Side-chain swaps in a minibinder against a Pedobacter DUF6266 protein

The target was a DUF6266 family protein from an unclassified Pedobacter, possibly a single domain of it. The binding site was a largely helical surface that mixed hydrophobic side chains with polar and charged ones. Every statement about binding here was inferred from computed structures, and nothing was measured.

Target sequence: MGKFSNGIFGNFYGKIGNVVGSSWRGIDYLKSLPKINKNRVPTQAQVEQQHRFALMTDFLAPLRPLLDVGYKNQAKKATAYNVALSENIKNAITGNYPQFLVDFPALSLSSGVLLLPTNLAVAAAAELKVDFSWTDNSGKGKSLKTDNVFTLAFCPELDEVEYTLSEATRENGSLSMTLPAEWDGKEVETYLFMASANGKEVTRTYYGGRITVTA

Starting minibinder, 68 residues: GLDLSGKTRAELEHMAKLYRNNFQAMKEIAAYQEKHPPGPDALFSREESEEFGQQLEEEHEEIMEALQ

In silico complex, binder last:
Amino acid sequence: MGKFSNGIFGNFYGKIGNVVGSSWRGIDYLKSLPKINKNRVPTQAQVEQQHRFALMTDFLAPLRPLLDVGYKNQAKKATAYNVALSENIKNAITGNYPQFLVDFPALSLSSGVLLLPTNLAVAAAAELKVDFSWTDNSGKGKSLKTDNVFTLAFCPELDEVEYTLSEATRENGSLSMTLPAEWDGKEVETYLFMASANGKEVTRTYYGGRITVTA
Amino acid sequence: GLDLSGKTRAELEHMAKLYRNNFQAMKEIAAYQEKHPPGPDALFSREESEEFGQQLEEEHEEIMEALQ
């Protein structure tokens, strides 16, 4: 289980009730007094891009184990992480400076053309579980029964992540994540992607939506 | 420099982590751009990557010095 507290979401306001926001602390630090280079002052557009970069870097940093799999195909000379970062800065930020926010439905943990399974669904279940379910469509395209499943649950209110790495395969048709007790009653953003056993093929990222965790 | 006055140790440690992640990511981007000049749609020009990366590195060093 890859849990990273204190990281990228300490001041993010992913849930509506937390939008009243301090600017995110990392962004604030980048905007600190511009004593650092009197020879050149960045333009407003450059400042905004620096803020997008800081937001997404802080969000994605704890997710490197997922991104190393999901963007492996794209990591020829640039690292998987940096490819993921560039793509999500372009496509998964919403709002206006200085209140940029992660666009959770647009977040992409993986980039590839392997088919997702059919009938994907995510539901809260008792005992702090989030259940992913799907129909095995192996044999379509390059999909195989042995394709590994990767999942993420992100709790914006607590700024915490839980994820699984290869704890199920496409043929299993389901995977249940048990979340920490502290997440009871909290909303979480949910995601899934799959990768071939040799790691060479990955699916696009499935967004399972926002789910309320139930004890 | 950064204004680090009044920061608790916990706040400085959090800042150090954020700056280290940003600095490392920018260094990797700049290294990539050395071999693959950025096009007009890149996140940063080569000059922007170098300047922002250097800024992040210097500010990270300030935070680390405050942590001793």

The binder met the site with two helices and the loop between them. Target F53 lay in the middle, surrounded by binder N22, A25, M26 and I29 from the first helix, F44 from the loop and F52 from the second helix. Farther out, binder E28 and E51 formed salt bridges with target R64 and R40, respectively. Each round compared one swap with the parent sequence, meaning the best design up to that point.

Round 1 made Y32->A in the first helix, which was predicted to strengthen binding greatly. The tyrosine had rested against K77 and A78 in a target loop, whereas alanine only grazed them, and the binder shifted its position. Less contact can be an advantage: the bulky ring may have kept the rest of the binder from settling well. A32 was carried forward.

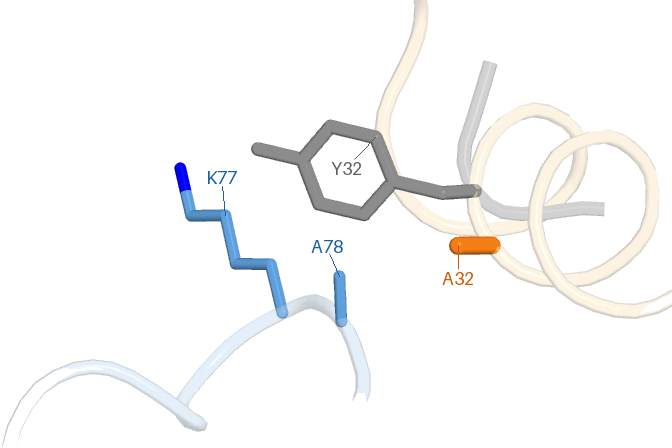
Y32->A beside target K77 and A78, with the old side chain in gray, the new one in orange and target residues in blue. Only one of the repeated predictions is pictured each time, with dashes for its possible hydrogen bonds; the text counts only contacts that most of the models share.

Round 2 tried M26->W in the first helix, and the calculation strongly disfavored it. Methionine had lain against target F53, but with tryptophan the binder could not be placed reliably. A rigid double ring probably did not fit a space that suited a slender, flexible chain.

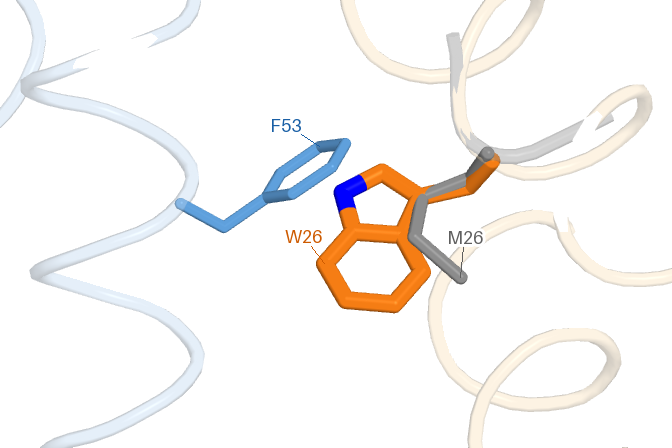
M26->W near target F53, with the variant laid onto the parent's pose.

In round 3, E28->I in the first helix was predicted to weaken binding severely. The parent's glutamate had made hydrogen bonds to target T79 and N82, and the variant gave no trustworthy model of the complex. An isoleucine side chain cannot form such bonds, so it likely left this polar patch without a suitable partner.

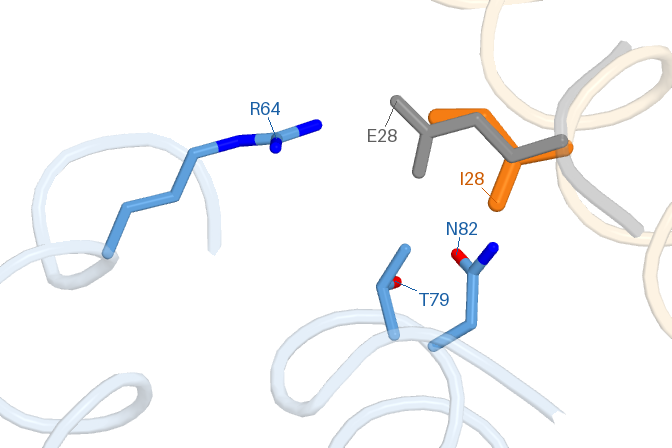
E28->I near target R64, T79 and N82, with the variant laid onto the parent's pose.

Round 4 tested M26->Y, and the variant was predicted to bind much more weakly. Tyrosine still touched target F53, as methionine had, but the binder moved. Binder L43 lost its backbone hydrogen bond to target Q49, while binder E48 and F52 came away from target Q46 and F53, respectively. Making room for the ring apparently cost contacts in both the loop and the second helix.

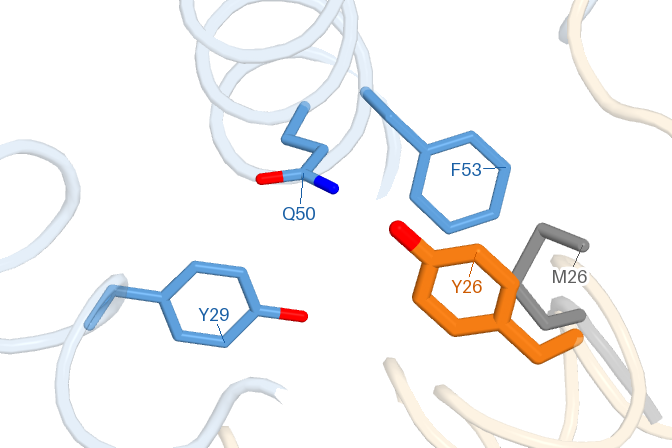
M26->Y among target Y29, Q50 and F53.

The swap in round 5, F44->Y in the loop, was computed to be highly unfavorable. Phenylalanine had nestled against target Q49, Q50 and F53, and with tyrosine the binder's placement became uncertain. The only addition was a hydroxyl, which may have lacked either room or a hydrogen-bonding partner.

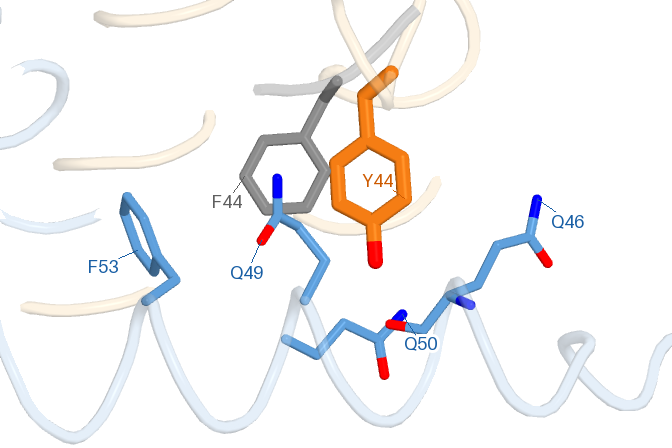
F44->Y near target Q46, Q49, Q50 and F53, with the variant laid onto the parent's pose.

Round 6 changed the neighboring loop residue with L43->N, which was strongly disfavored by the calculation. Leucine had leaned on target S86, I89 and K90 while its backbone hydrogen-bonded to target Q49. No dependable pose emerged for the variant. Asparagine is close to leucine in size but polar, which suggested that hydrophobic character mattered here.

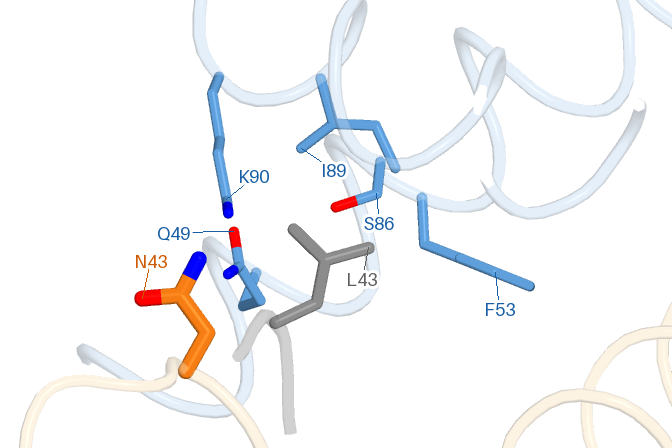
L43->N near target Q49, S86, I89 and K90, with the variant laid onto the parent's pose.

Round 7 introduced A30->M in the first helix, and this design was predicted to bind more tightly. Alanine had made no consistent contact, whereas methionine reached target L33. The pose adjusted, bringing binder H14 against target I16, binder Y19 against target F9 and binder F52 against target I8, although binder E28 lost its hydrogen bond to target N82. The broader hydrophobic contact plausibly outweighed that loss. M30 joined A32 in the parent sequence.

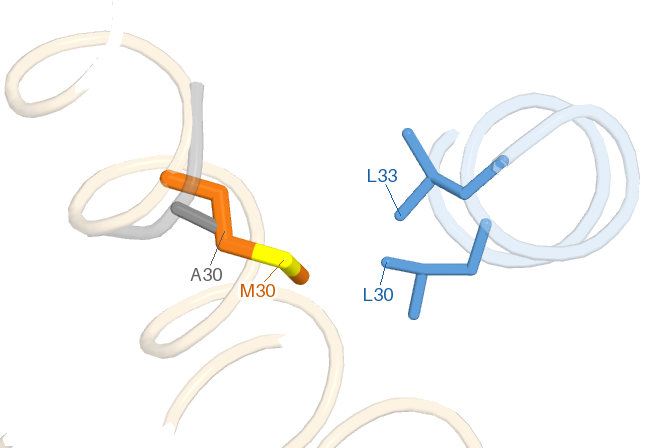
A30->M beside target L30 and L33, with the old binder laid onto the new pose.

In round 8, M26->F was predicted to weaken binding greatly. Methionine had sat against target F53, and its replacement left the complex without a reliable arrangement. Since phenylalanine has no polar group, the trouble it shared with tryptophan and tyrosine was probably the bulk and stiffness of an aromatic ring.

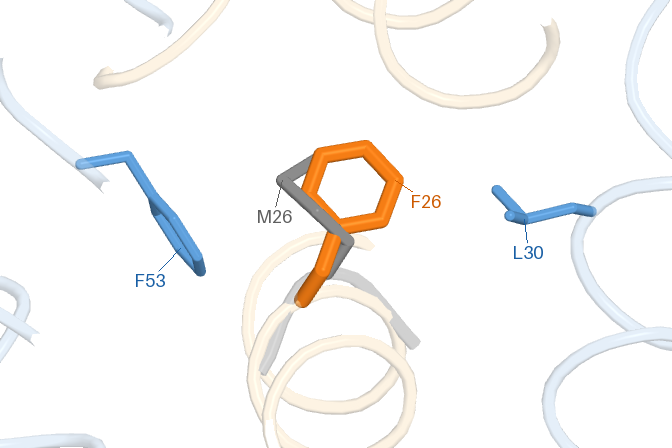
M26->F beside target L30 and F53.

Round 9 made L43->P, a swap computed to be very unfavorable. In this parent, leucine touched target F53, S86 and I89. Proline gave up those contacts, though its backbone formed a hydrogen bond to target Q49. As the binder shifted, its H14 and N22 also parted from target I16 and F9, respectively. Proline's short ring likely could not cover the same patch, and it may have constrained the loop as well.

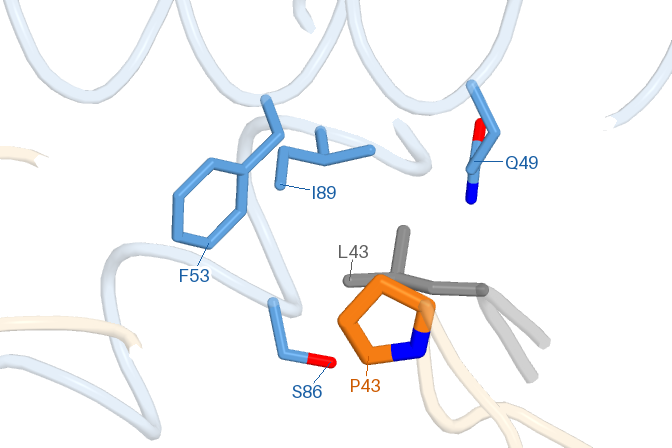
L43->P among target Q49, F53, S86 and I89.

With L43->Y in round 10, the binder was predicted to bind far more weakly. The tyrosine residue hydrogen-bonded with target Q49 and touched Q49, F53 and I89, but it lost leucine's contact with target S86, and the binder adopted a different pose. Plausible local contacts thus did not guarantee a better design. Together with asparagine and proline, this pointed to a need for leucine's shape as well as its hydrophobicity.

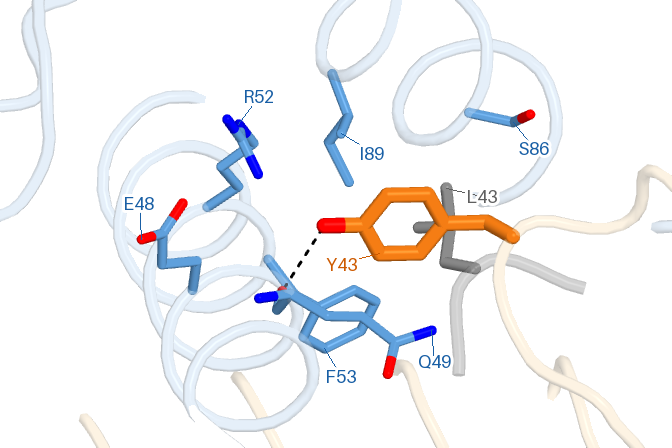
L43->Y among target Q49, R52, F53, S86 and I89.

Round 11 tried E47->G in the second helix, and predicted binding was essentially unchanged. Neither residue engaged the target consistently, which may explain the indifference. Glycine tends to destabilize helices, but no clear penalty appeared here. The parent sequence kept E47.

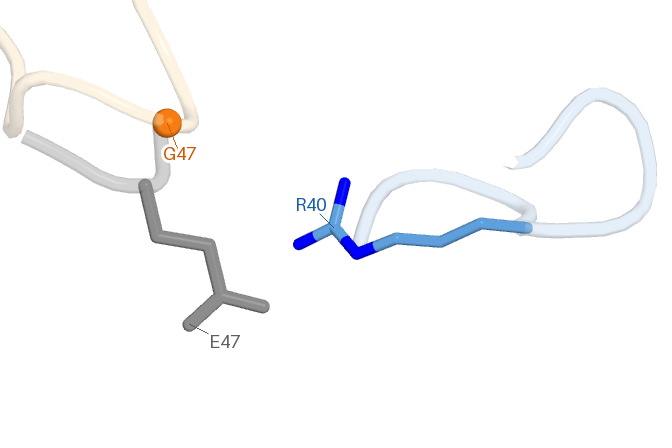
E47->G shown with target R40.

In round 12, H14->N in the first helix was computed to be about neutral. Histidine had touched target Y13, G14 and I16 and hydrogen-bonded to the backbone of target G14 and K15. Asparagine merely brushed target Y13 in a shifted pose. The contacts did not explain why so much could be lost at so little cost. H14 stayed.

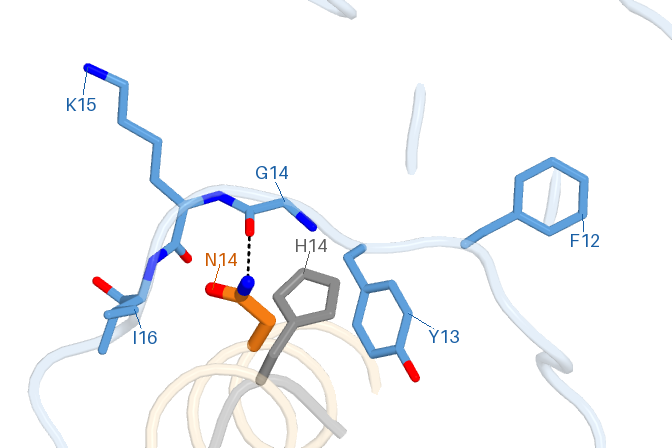
H14->N beside target Y13, G14, K15 and I16.

Round 13 tested N22->V in the first helix, which the calculation heavily disfavored. Asparagine had fitted against target F9, F53, A54 and T57, whereas the valine variant could not be positioned with confidence. Valine branches close to the backbone and has no polar tip, and either feature may have been a poor match for a position near the acidic target D58.

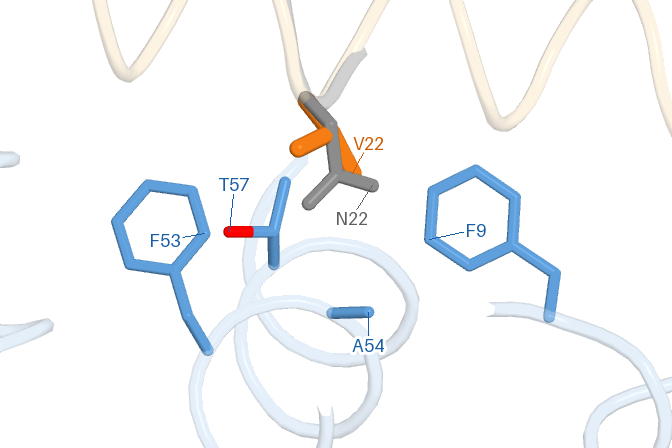
N22->V near target F9, F53, A54 and T57, with the variant laid onto the parent's pose.

Round 14 made F44->M, and it was predicted to weaken binding sharply. The parent's ring had lain against target Q49, Q50 and F53, while methionine yielded no convincing complex. Hydrophobicity alone seemed insufficient. Taken with the tyrosine result, this suggested that the spot suited a flat ring with no polar group.

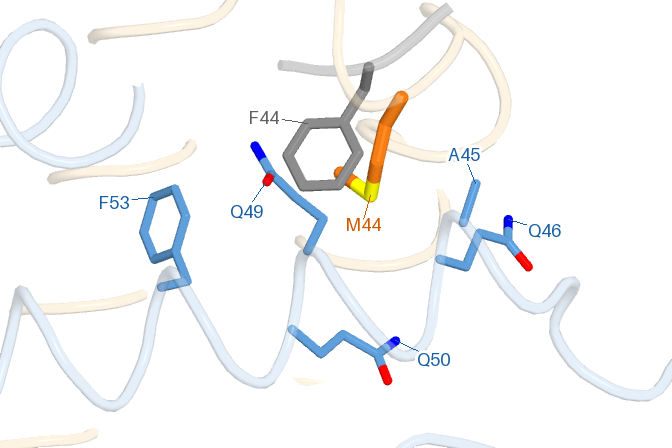
F44->M among target Q46, Q49, Q50 and F53.

The swap in round 15, Y19->F in the first helix, was computed to be strongly unfavorable. Tyrosine had rested on target F9, and without its hydroxyl the binder's placement was doubtful. That contact did not account for the result, since phenylalanine keeps the ring. Binder Y19 had hydrogen-bonded to the backbone of target Y29 in the starting design, so a polar role was possible, but that bond was not seen in this parent.

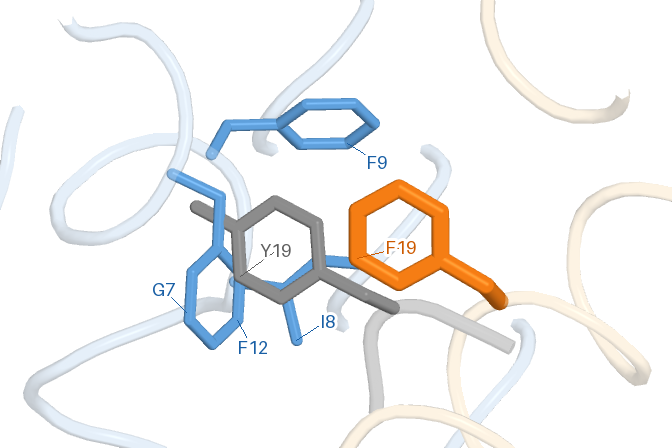
Y19->F beside target G7, I8, F9 and F12.

Round 16 tried E51->S in the second helix, which the calculation neither favored nor disfavored. Glutamate had formed a salt bridge with target R40, which serine scarcely reached. The pose also shifted, separating binder H14 from target I16. Salt bridges near an interface edge often contribute little because water competes for both charges, and that may have applied here. E51 was retained.

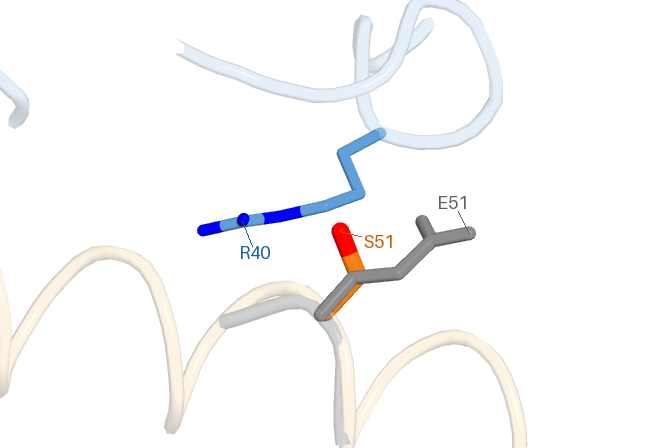
E51->S beside target R40, with the old binder laid onto the new pose.

In round 17, N22->R was predicted to strengthen binding by a large margin. Arginine kept asparagine's contacts with target A54 and T57, gave up those with target F9 and F53, and formed a salt bridge with target D58. The binder shifted, and its H14, Y19 and F52 lost contact with target I16, F9 and I8, respectively. Unlike valine, arginine could extend a flexible stem along the target helix and bring a positive charge to the aspartate, which probably more than repaid those losses. R22 was kept.

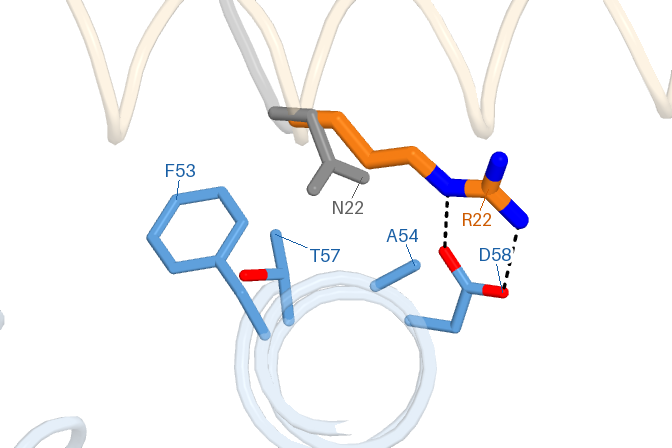
N22->R among target F53, A54, T57 and D58, with the old binder laid onto the new pose.

The best design overall carried N22->R/A30->M/Y32->A. It was predicted to bind far more tightly than the starting design, and its interface was modelled with confidence.

Its sequence: GLDLSGKTRAELEHMAKLYRNRFQAMKEIMAAQEKHPPGPDALFSREESEEFGQQLEEEHEEIMEALQ

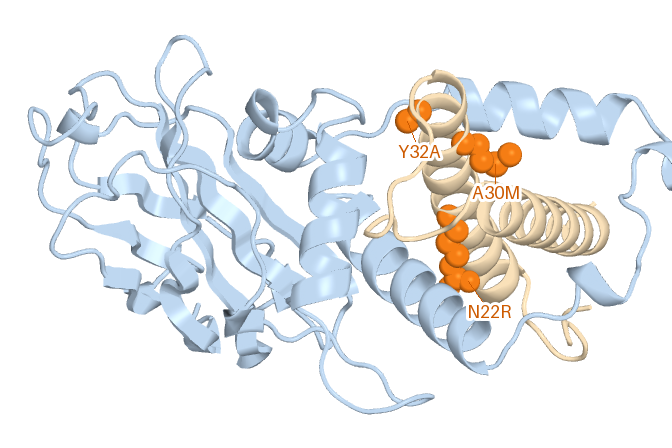
The whole final complex, with the target in pale blue, the binder in pale orange and the side chains that differ from the start as orange spheres.

The predictions favored a binder that enclosed target F53 in closely fitted nonpolar side chains, supplied by binder A25, M26, I29, F44 and F52, with binder L43 covering target S86 and I89. Those that were varied proved demanding. Position 26 preferred flexible methionine to the aromatic rings tried, position 44 preferred phenylalanine to tyrosine or methionine, and position 43 preferred leucine to a polar, cyclic or bulkier replacement.

Around that core, the calculation favored arginine at binder position 22 facing target D58, glutamate at 28 facing target R64 and T79, methionine at 30 and a small alanine at 32. The contact first made by M30 did not persist in the final model, so its role there was less certain. The swaps to avoid included branched hydrophobic residues at 22 and 28, and removal of the hydroxyl from binder Y19. Binder positions 14, 47 and 51 each tolerated the one replacement tried and appeared to carry little of the predicted binding.